# Swaps in a nanobody against a stress-response A/B barrel protein

The target is a stress-response A/B barrel domain-containing protein from leotiomyceta.

Target sequence, possibly one domain of the protein: MPVYHVALFKLKPDADPNRICLWQELAHAMVGKVPGLLDLQAGPPLDFTARLAKGFDMGVVVLLDYVESLATMFTHPSHDQVHELYQEVCEDGSTVGYDIEF

Starting nanobody, numbered sequentially along the chain: QWQLVESGGGLVQAGGSLRLSCTASGFTVSDNFMAWYRQTAGNEREWVAFIFINGSLRYAKSVKGRFTISRDNAKNTVYLQMNSLKPEDTAVYYCATFGEDEKGYARFHWGQGTPVTVSS

Predicted starting complex, target first:
């Protein structure tokens, strides 16, 4: 059963936009490197519905072929760089994760 | 503090069996995803077996039918029963669970590992 891995992030007020951009670029680059990671999209709230974002500044949606691939993504070397940038630019205690198996 | 302690590794002949144990402290194994991984020298850790909170199981293709993951909630322990062992099963075996980092996102917790050597 495939999985959508969904995460919402709040950015530090003083986070460097270039580091946020690099974070997104490296996250997209995991596609093709992590086995079973089929697609990844990341971005700020859509303008039309931004009032619904509840203070979150960045959303990430990942499509994986199986739940095993999600565990593989978290332990893959390409994810280490993404994680390091995430820790640099994001507020403490603010990240929400919500995963859907379908 | 979350801790995982593996035991039961050792030297065994091909075709033999071995049972690994992983005792958890700081959290309850039945409330968490639990996993066995293994690592050979110079290679990345690879998943071996998962047990999910609801009790469903997953196995890597290379071990399916030979290895069994289970848990004993009263002992807060996860097991890996390894049967029909092959020399290619030689590795350091790690117990793992999934937790949360200080930002609220994913973090894997690992034990120290227990070495298994399968001789031909």

Every structure and outcome here is a computational prediction assessed at the binding interface, not a measurement.

## Design 1: Phe98 to His and Glu102 to Tyr

In the binder's CDR3 loop, Phe98 rests against target Phe74, and Glu102 shares a backbone hydrogen bond with target Gly93. The pair of swaps is disfavored by the calculation, so the starting nanobody remains the baseline, the design on which further swaps are made.

His98 still meets target Phe74, but the binder shifts and Tyr102 finds no lasting partner. Either the more polar ring at 98 or the bulk at 102 could be responsible.

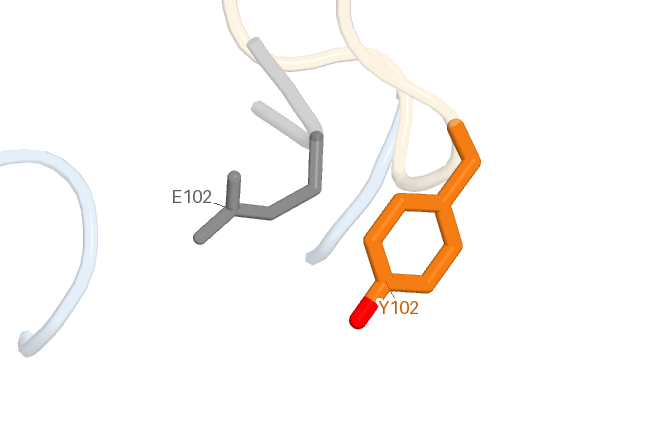
Glu102 to Tyr, with the old binder overlaid on the new pose, the old side chain gray and the new orange; target residues, otherwise blue, are too distant to appear. Each close-up shows one of several predicted models, with close polar atoms joined by dashes; a bond that most other predictions lack is treated as absent in the text.

## Design 2: Gly104 to Leu

Binder Gly104 only grazes target Tyr86, Gly93 and Thr95. Leucine is predicted to be tolerated, with no clear gain, and the baseline stays.

In a shifted pose, Leu104 lies against target Gly93, and binder Tyr105 gains contacts with target Gln87 and Asp92. Binder Asp101 and Glu102 lose hydrogen bonds, so gains and losses may cancel.

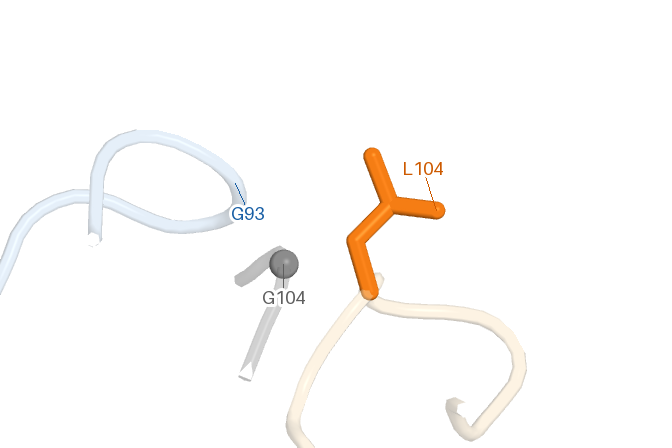
Gly104 to Leu beside target Gly93, with the old binder overlaid on the new pose.

## Design 3: Phe52 to Tyr

Phe52, in the binder's CDR2, sits against target Val67. The predicted effect is negative, and phenylalanine is kept.

The variant cannot be placed reliably, so its contacts offer no explanation. One possibility is that the added hydroxyl is poorly suited to a spot beside nonpolar valine.

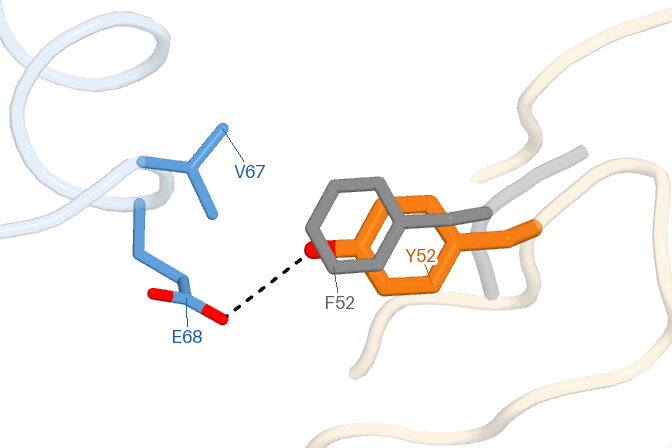
Phe52 to Tyr with target Val67 and Glu68.

## Design 4: Glu102 to Asn

Binder Glu102 holds target Gly93 through its backbone alone. With asparagine, predicted affinity is higher, and this design becomes the baseline.

Asn102 keeps that bond and adds hydrogen bonds to target Gln87 and Asp92. A neutral amide can both donate and accept hydrogen bonds, which probably suits the neighborhood of an aspartate better than another negative charge does.

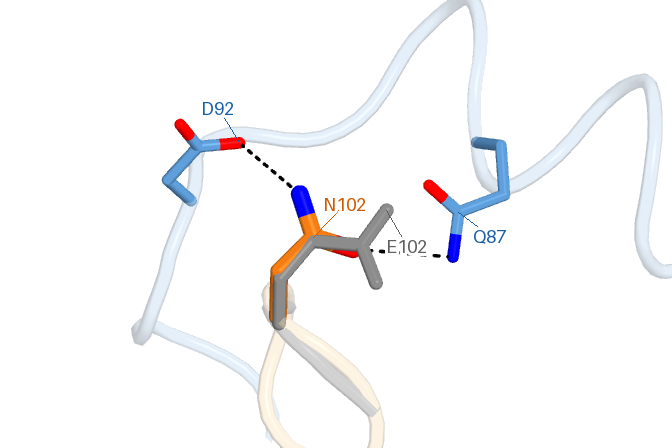
Glu102 to Asn with target Gln87 and Asp92.

## Design 5: Asn102 to Gly and Lys103 to Asn

Binder Asn102 bonds to target Gln87, Asp92 and Gly93. Its neighbor Lys103 forms a salt bridge with target Asp92, lies along Tyr86, Gln87 and Cys90, and pairs its backbone with Ser94 and Thr95. The double swap is inferior by the score and is dropped.

The pose moves, Gly102 has no stable contact, and Asn103 makes only a backbone bond to target Gly93. Losing much of this polar network is the likely cost.

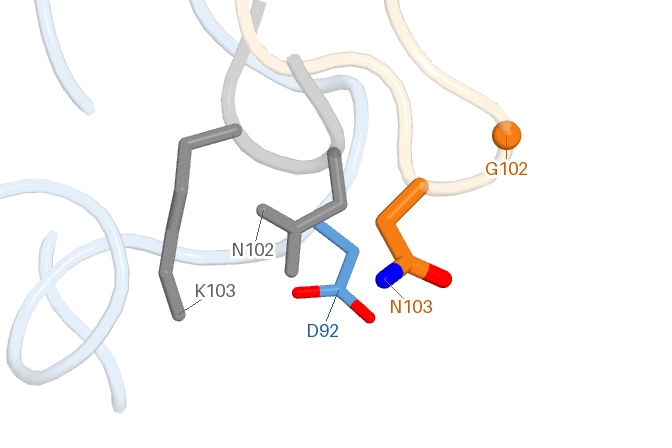
Asn102 to Gly and Lys103 to Asn near target Asp92, with the old binder overlaid on the new pose.

## Design 6: Gly104 to Asp

Binder Gly104 brushes target Tyr86 and Thr95. Aspartate is predicted to be damaging in this baseline and is not adopted.

Asp104 settles against target Tyr86, while binder Asp101 loses its hydrogen bonds to target His83 and Tyr86. With the loop arranged this way, the new contact may not repay the lost ones.

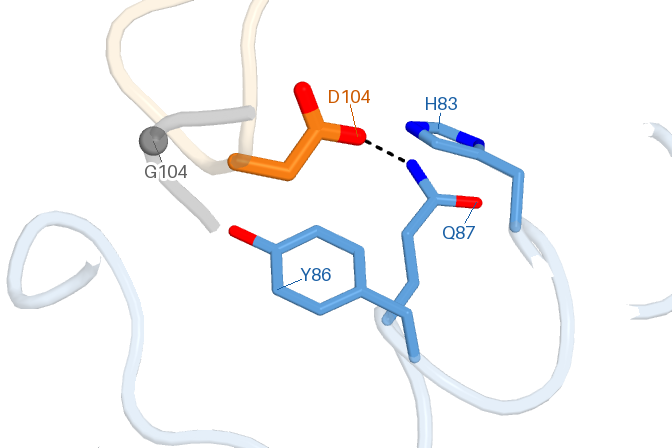
Gly104 to Asp with target His83, Tyr86 and Gln87, the old binder overlaid on the new pose.

## Design 7: Phe50 to Ile

Phe50, in the binder's CDR2, covers Glu68 and Ala71 on a target helix. Predicted affinity is lower after the swap, so the baseline holds.

Ile50 reaches only target Glu68, the binder shifts, and its Arg58 stops packing against that glutamate. The broad, flat ring probably spans this helical surface better than a smaller, branched side chain.

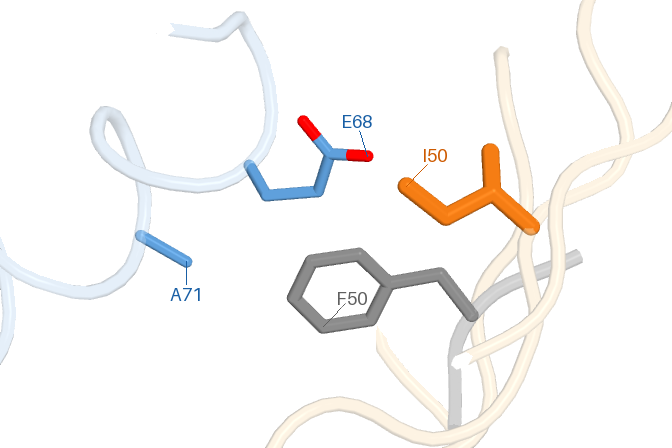
Phe50 to Ile with target Glu68 and Ala71.

## Design 8: Phe50 to Ile and Phe98 to Ala

Binder Phe50 contacts target Glu68 and Ala71, and binder Phe98 contacts target Phe74. The calculation strongly disfavors the combination, and neither swap is kept.

No dependable pose emerges. The penalty exceeds that of Ile50 alone, suggesting that alanine at 98 removes nonpolar packing that an already weakened interface needs.

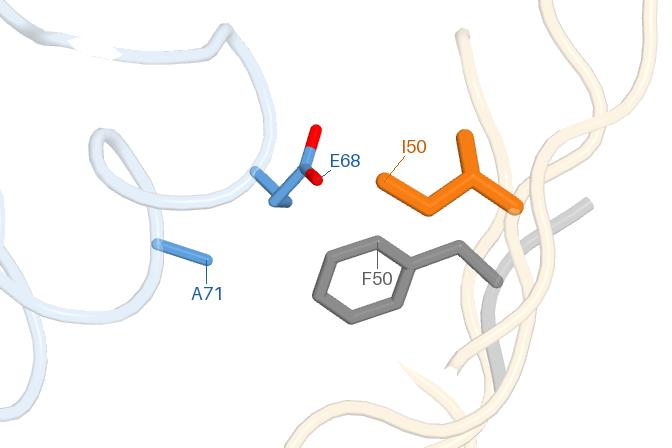
The Phe50 to Ile swap with target Glu68 and Ala71.

## Design 9: Glu100 to Ser

Glu100, in the binder's CDR3, has no persistent contact with the target. Serine has a negative predicted effect, leaving the baseline unchanged.

Ser100 also lacks a partner. Binder Asp101 loses its bonds to target His83 and Tyr86, but that need not be the cause. An indirect effect on loop shape or charge is possible.

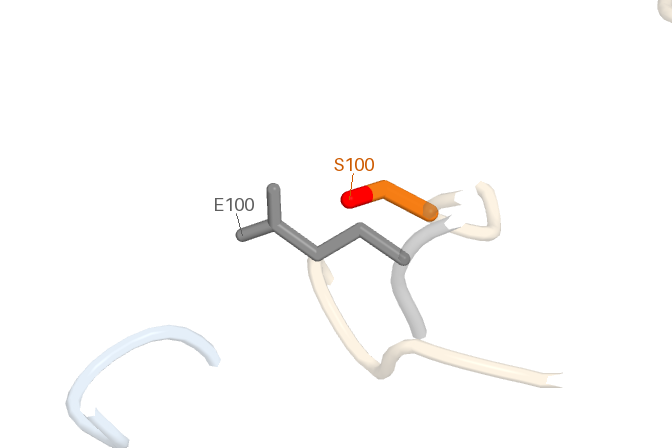
Glu100 to Ser, with no target residue near enough to draw.

## Design 10: Asp101 to Ser and Gly104 to His

Binder Asp101 hydrogen-bonds to target His83, Tyr86 and Gln87, while binder Gly104 lightly touches target Tyr86 and Thr95. Together the swaps are predicted to be severely damaging, and both are discarded.

The binder's placement is too uncertain to read contacts from. Serine may give up polar bonds, or histidine may crowd the loop; this design cannot separate the two.

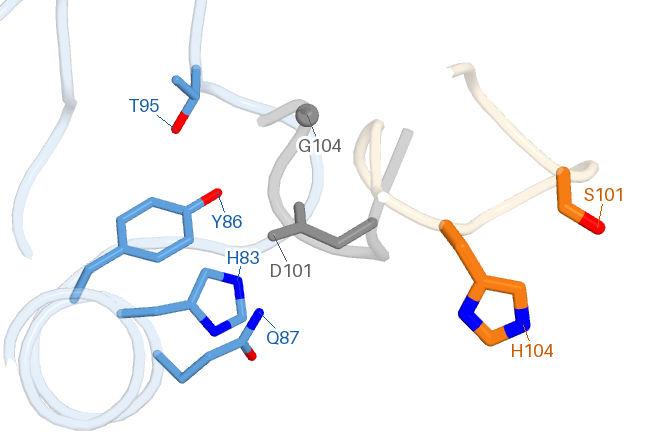
Asp101 to Ser and Gly104 to His, overlaid on the earlier pose with target His83, Tyr86, Gln87 and Thr95.

## Design 11: Lys103 to Asn

Binder Lys103 pairs its charge with target Asp92 and touches several other residues from target Tyr86 to Thr95. This time Asn102 is left in place in the binder. The design is inferior by the score, so lysine stays.

Asn103 touches target Asp92 and bonds to the Gly93 backbone, but the salt bridge is gone. Lysine's length and positive charge both plausibly help in this pose.

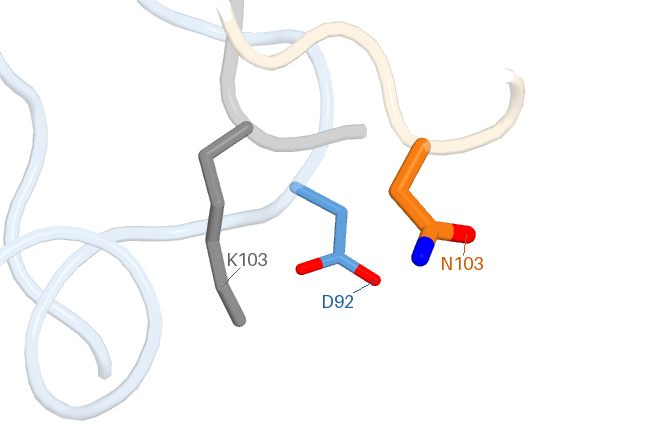
Lys103 to Asn beside target Asp92, with the old binder overlaid on the new pose.

## Design 12: Phe98 to Leu and Gly104 to Asp

Binder Phe98 leans on target Phe74, and binder Gly104 skims target Tyr86 and Thr95. The pair is favored by the calculation and joins Asn102 in the new baseline.

Leu98 keeps the contact with target Phe74, while Asp104 only grazes target His83 and Gln87. The pose shifts: binder Asn102 gains contacts with target Tyr86, Gly93 and Ser94, and binder Asp101 lets go of target His83 and Tyr86.

Asp104 alone is disfavored in design 6, so leucine makes the difference between these two variants. A smaller nonpolar side chain may let CDR3 settle differently, although leucine is not tested by itself.

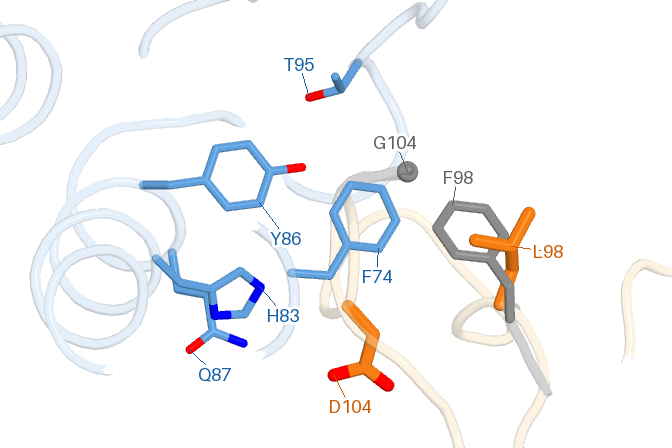
Phe98 to Leu and Gly104 to Asp with target Phe74, His83, Tyr86, Gln87 and Thr95.

## Design 13: Ala106 to Thr and Arg107 to Gln

In CDR3, binder Ala106 touches target Phe74, while binder Arg107 forms a salt bridge with target Asp80 and lies against His83. Predicted affinity is far lower with these swaps, and the baseline stands.

Both new side chains hydrogen-bond to target His83, but the salt bridge disappears and binder Asn102 loses contacts with target Tyr86, Gly93 and Ser94. The lost charge or threonine's extra bulk may outweigh the added bonds.

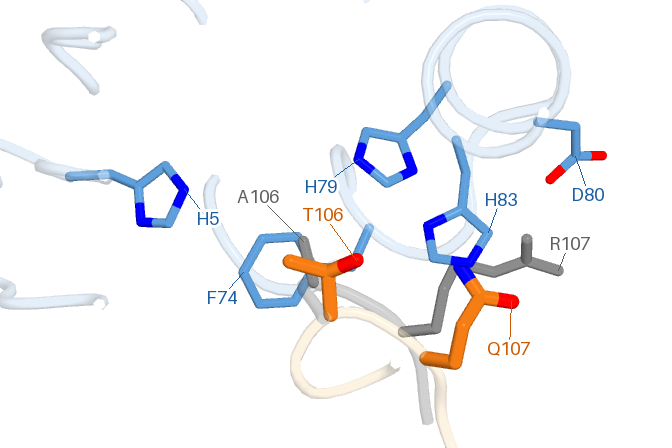
Ala106 to Thr and Arg107 to Gln with target His5, Phe74, His79, Asp80 and His83.

## Design 14: Asp104 to Ser and Tyr105 to Leu

Binder Asp104 has only glancing contact with target His83 and Gln87. Binder Tyr105 reaches the target's strand residues His5, Ala7 and Gly97, as well as Tyr86 and Thr95, and hydrogen-bonds to His5. The predicted effect is strongly negative, so neither swap carries forward.

Leu105 still packs against target Tyr86 and Thr95 but no longer reaches the strands, while Ser104 stays peripheral. Losing the long aromatic side chain is the likelier cause, though the swaps are not separated.

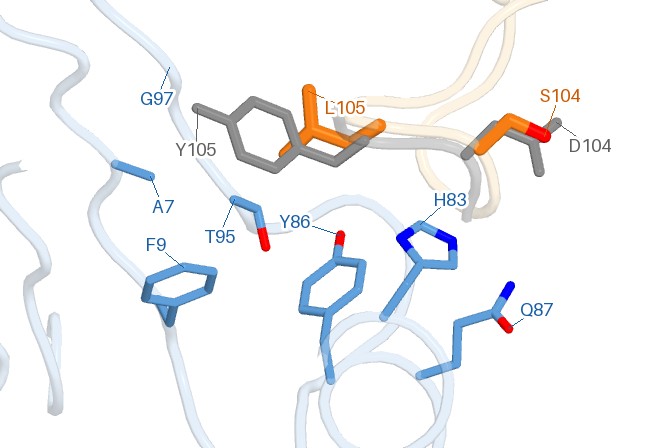
Asp104 to Ser and Tyr105 to Leu with target Ala7, Phe9, His83, Tyr86, Gln87, Thr95 and Gly97.

## Design 15: Glu100 to Ser

In the baseline carrying Leu98 and Asp104, binder Glu100 still has no stable target partner. Serine is again disfavored by the calculation, and glutamate remains.

The contacts do not change and so do not explain the result. The same outcome in two backgrounds suggests an indirect role for glutamate.

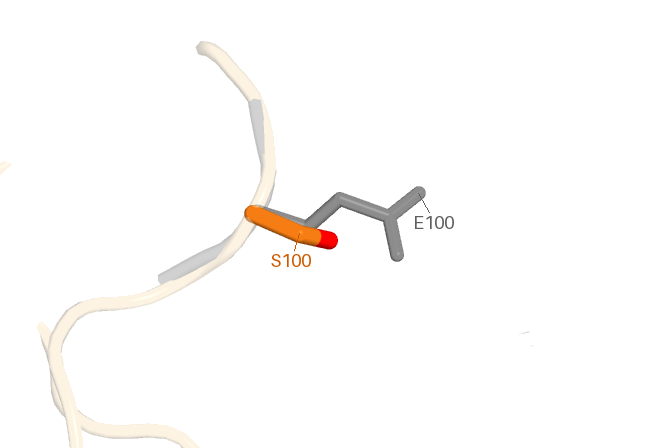
Glu100 to Ser, with the target too distant to be drawn.

## Design 16: Asn102 to Ser and Asp104 to Gly

Binder Asn102 now engages target Tyr86 and the loop from Gly93 to Thr95, while binder Asp104 brushes target His83 and Gln87. Predicted affinity is essentially unchanged, and the baseline is retained.

Ser102 makes only a backbone bond to target Gly93, but binder Asp101 recovers its bonds to target His83 and Tyr86. CDR3 appears to have alternative contact networks of similar value.

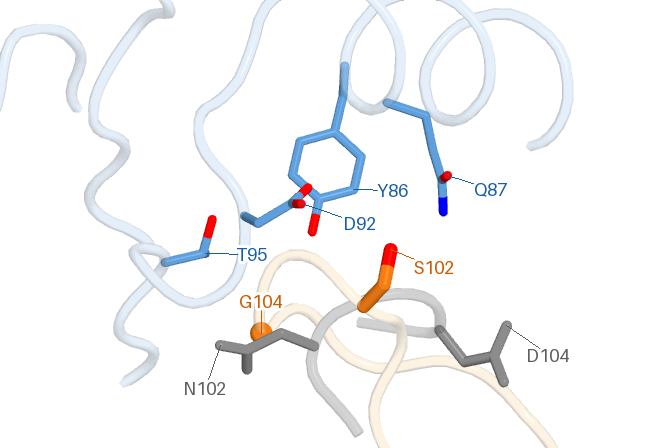
Asn102 to Ser and Asp104 to Gly with target Tyr86, Gln87, Asp92 and Thr95, the old binder overlaid on the new pose.

## Design 17: Gly99 to Ala

Gly99, in the binder's CDR3, makes no lasting contact with the target. Alanine is predicted to be advantageous and enters the baseline.

Ala99 has no steady partner either, but binder Asn102 gains a hydrogen bond to the backbone of target Gly93, and binder Asp104 gains one to target Gln87. Alanine restricts backbone motion more than glycine does, so it may steady the loop in a useful shape.

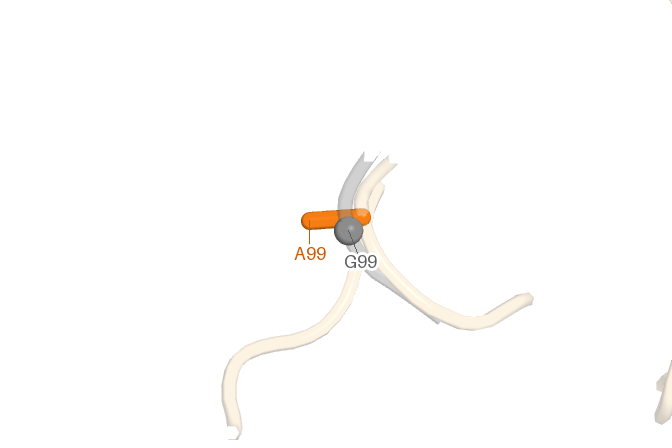
Gly99 to Ala, with no target residue close enough to show.

## The resulting nanobody

The best design overall carries Phe98 to Leu, Gly99 to Ala, Glu102 to Asn and Gly104 to Asp. It is far superior to the start by the score, and its interface is predicted with confidence.

Final sequence: QWQLVESGGGLVQAGGSLRLSCTASGFTVSDNFMAWYRQTAGNEREWVAFIFINGSLRYAKSVKGRFTISRDNAKNTVYLQMNSLKPEDTAVYYCATLAEDNKDYARFHWGQGTPVTVSS

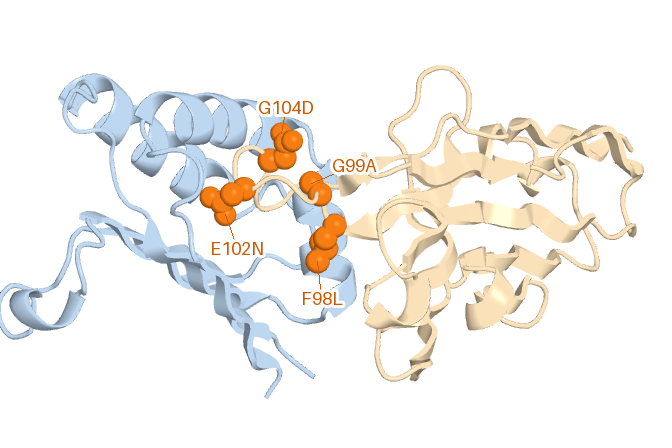
The whole final complex, with the target pale blue, the binder pale orange and side chains that differ from the start as orange spheres.

## What this target wants from a binder

The predictions favor broad nonpolar cover of the target's helical surface from Val67 to Thr75. Binder Phe50, Phe52, Leu98, Ala106 and Phe108 supply it, helped by framework Tyr37, Trp47 and Trp110. Phenylalanine is preferred over the alternatives tried at 50 and 52, and position 98 appears to need a sizable nonpolar side chain. Binder Arg58 and Arg107 add modelled salt bridges to target Glu68 and Asp80, respectively.

Within CDR3, the predictions favor Tyr105 reaching the target's strands and a small, neutral, polar residue at 102 beside target Gly93 to Thr95. Lysine is preferred to asparagine at binder position 103, although it bonds only through its backbone in the final pose. Binder Ala99 and Glu100 seem to help indirectly, and the choice at 104 depends on the rest of the loop.

The calculations argue against shrinking binder Phe50, adding a hydroxyl to Phe52, or replacing Glu100 with serine. The largest predicted losses come from paired binder swaps: Ile50 with Ala98, Ser101 with His104, Thr106 with Gln107, and Ser104 with Leu105.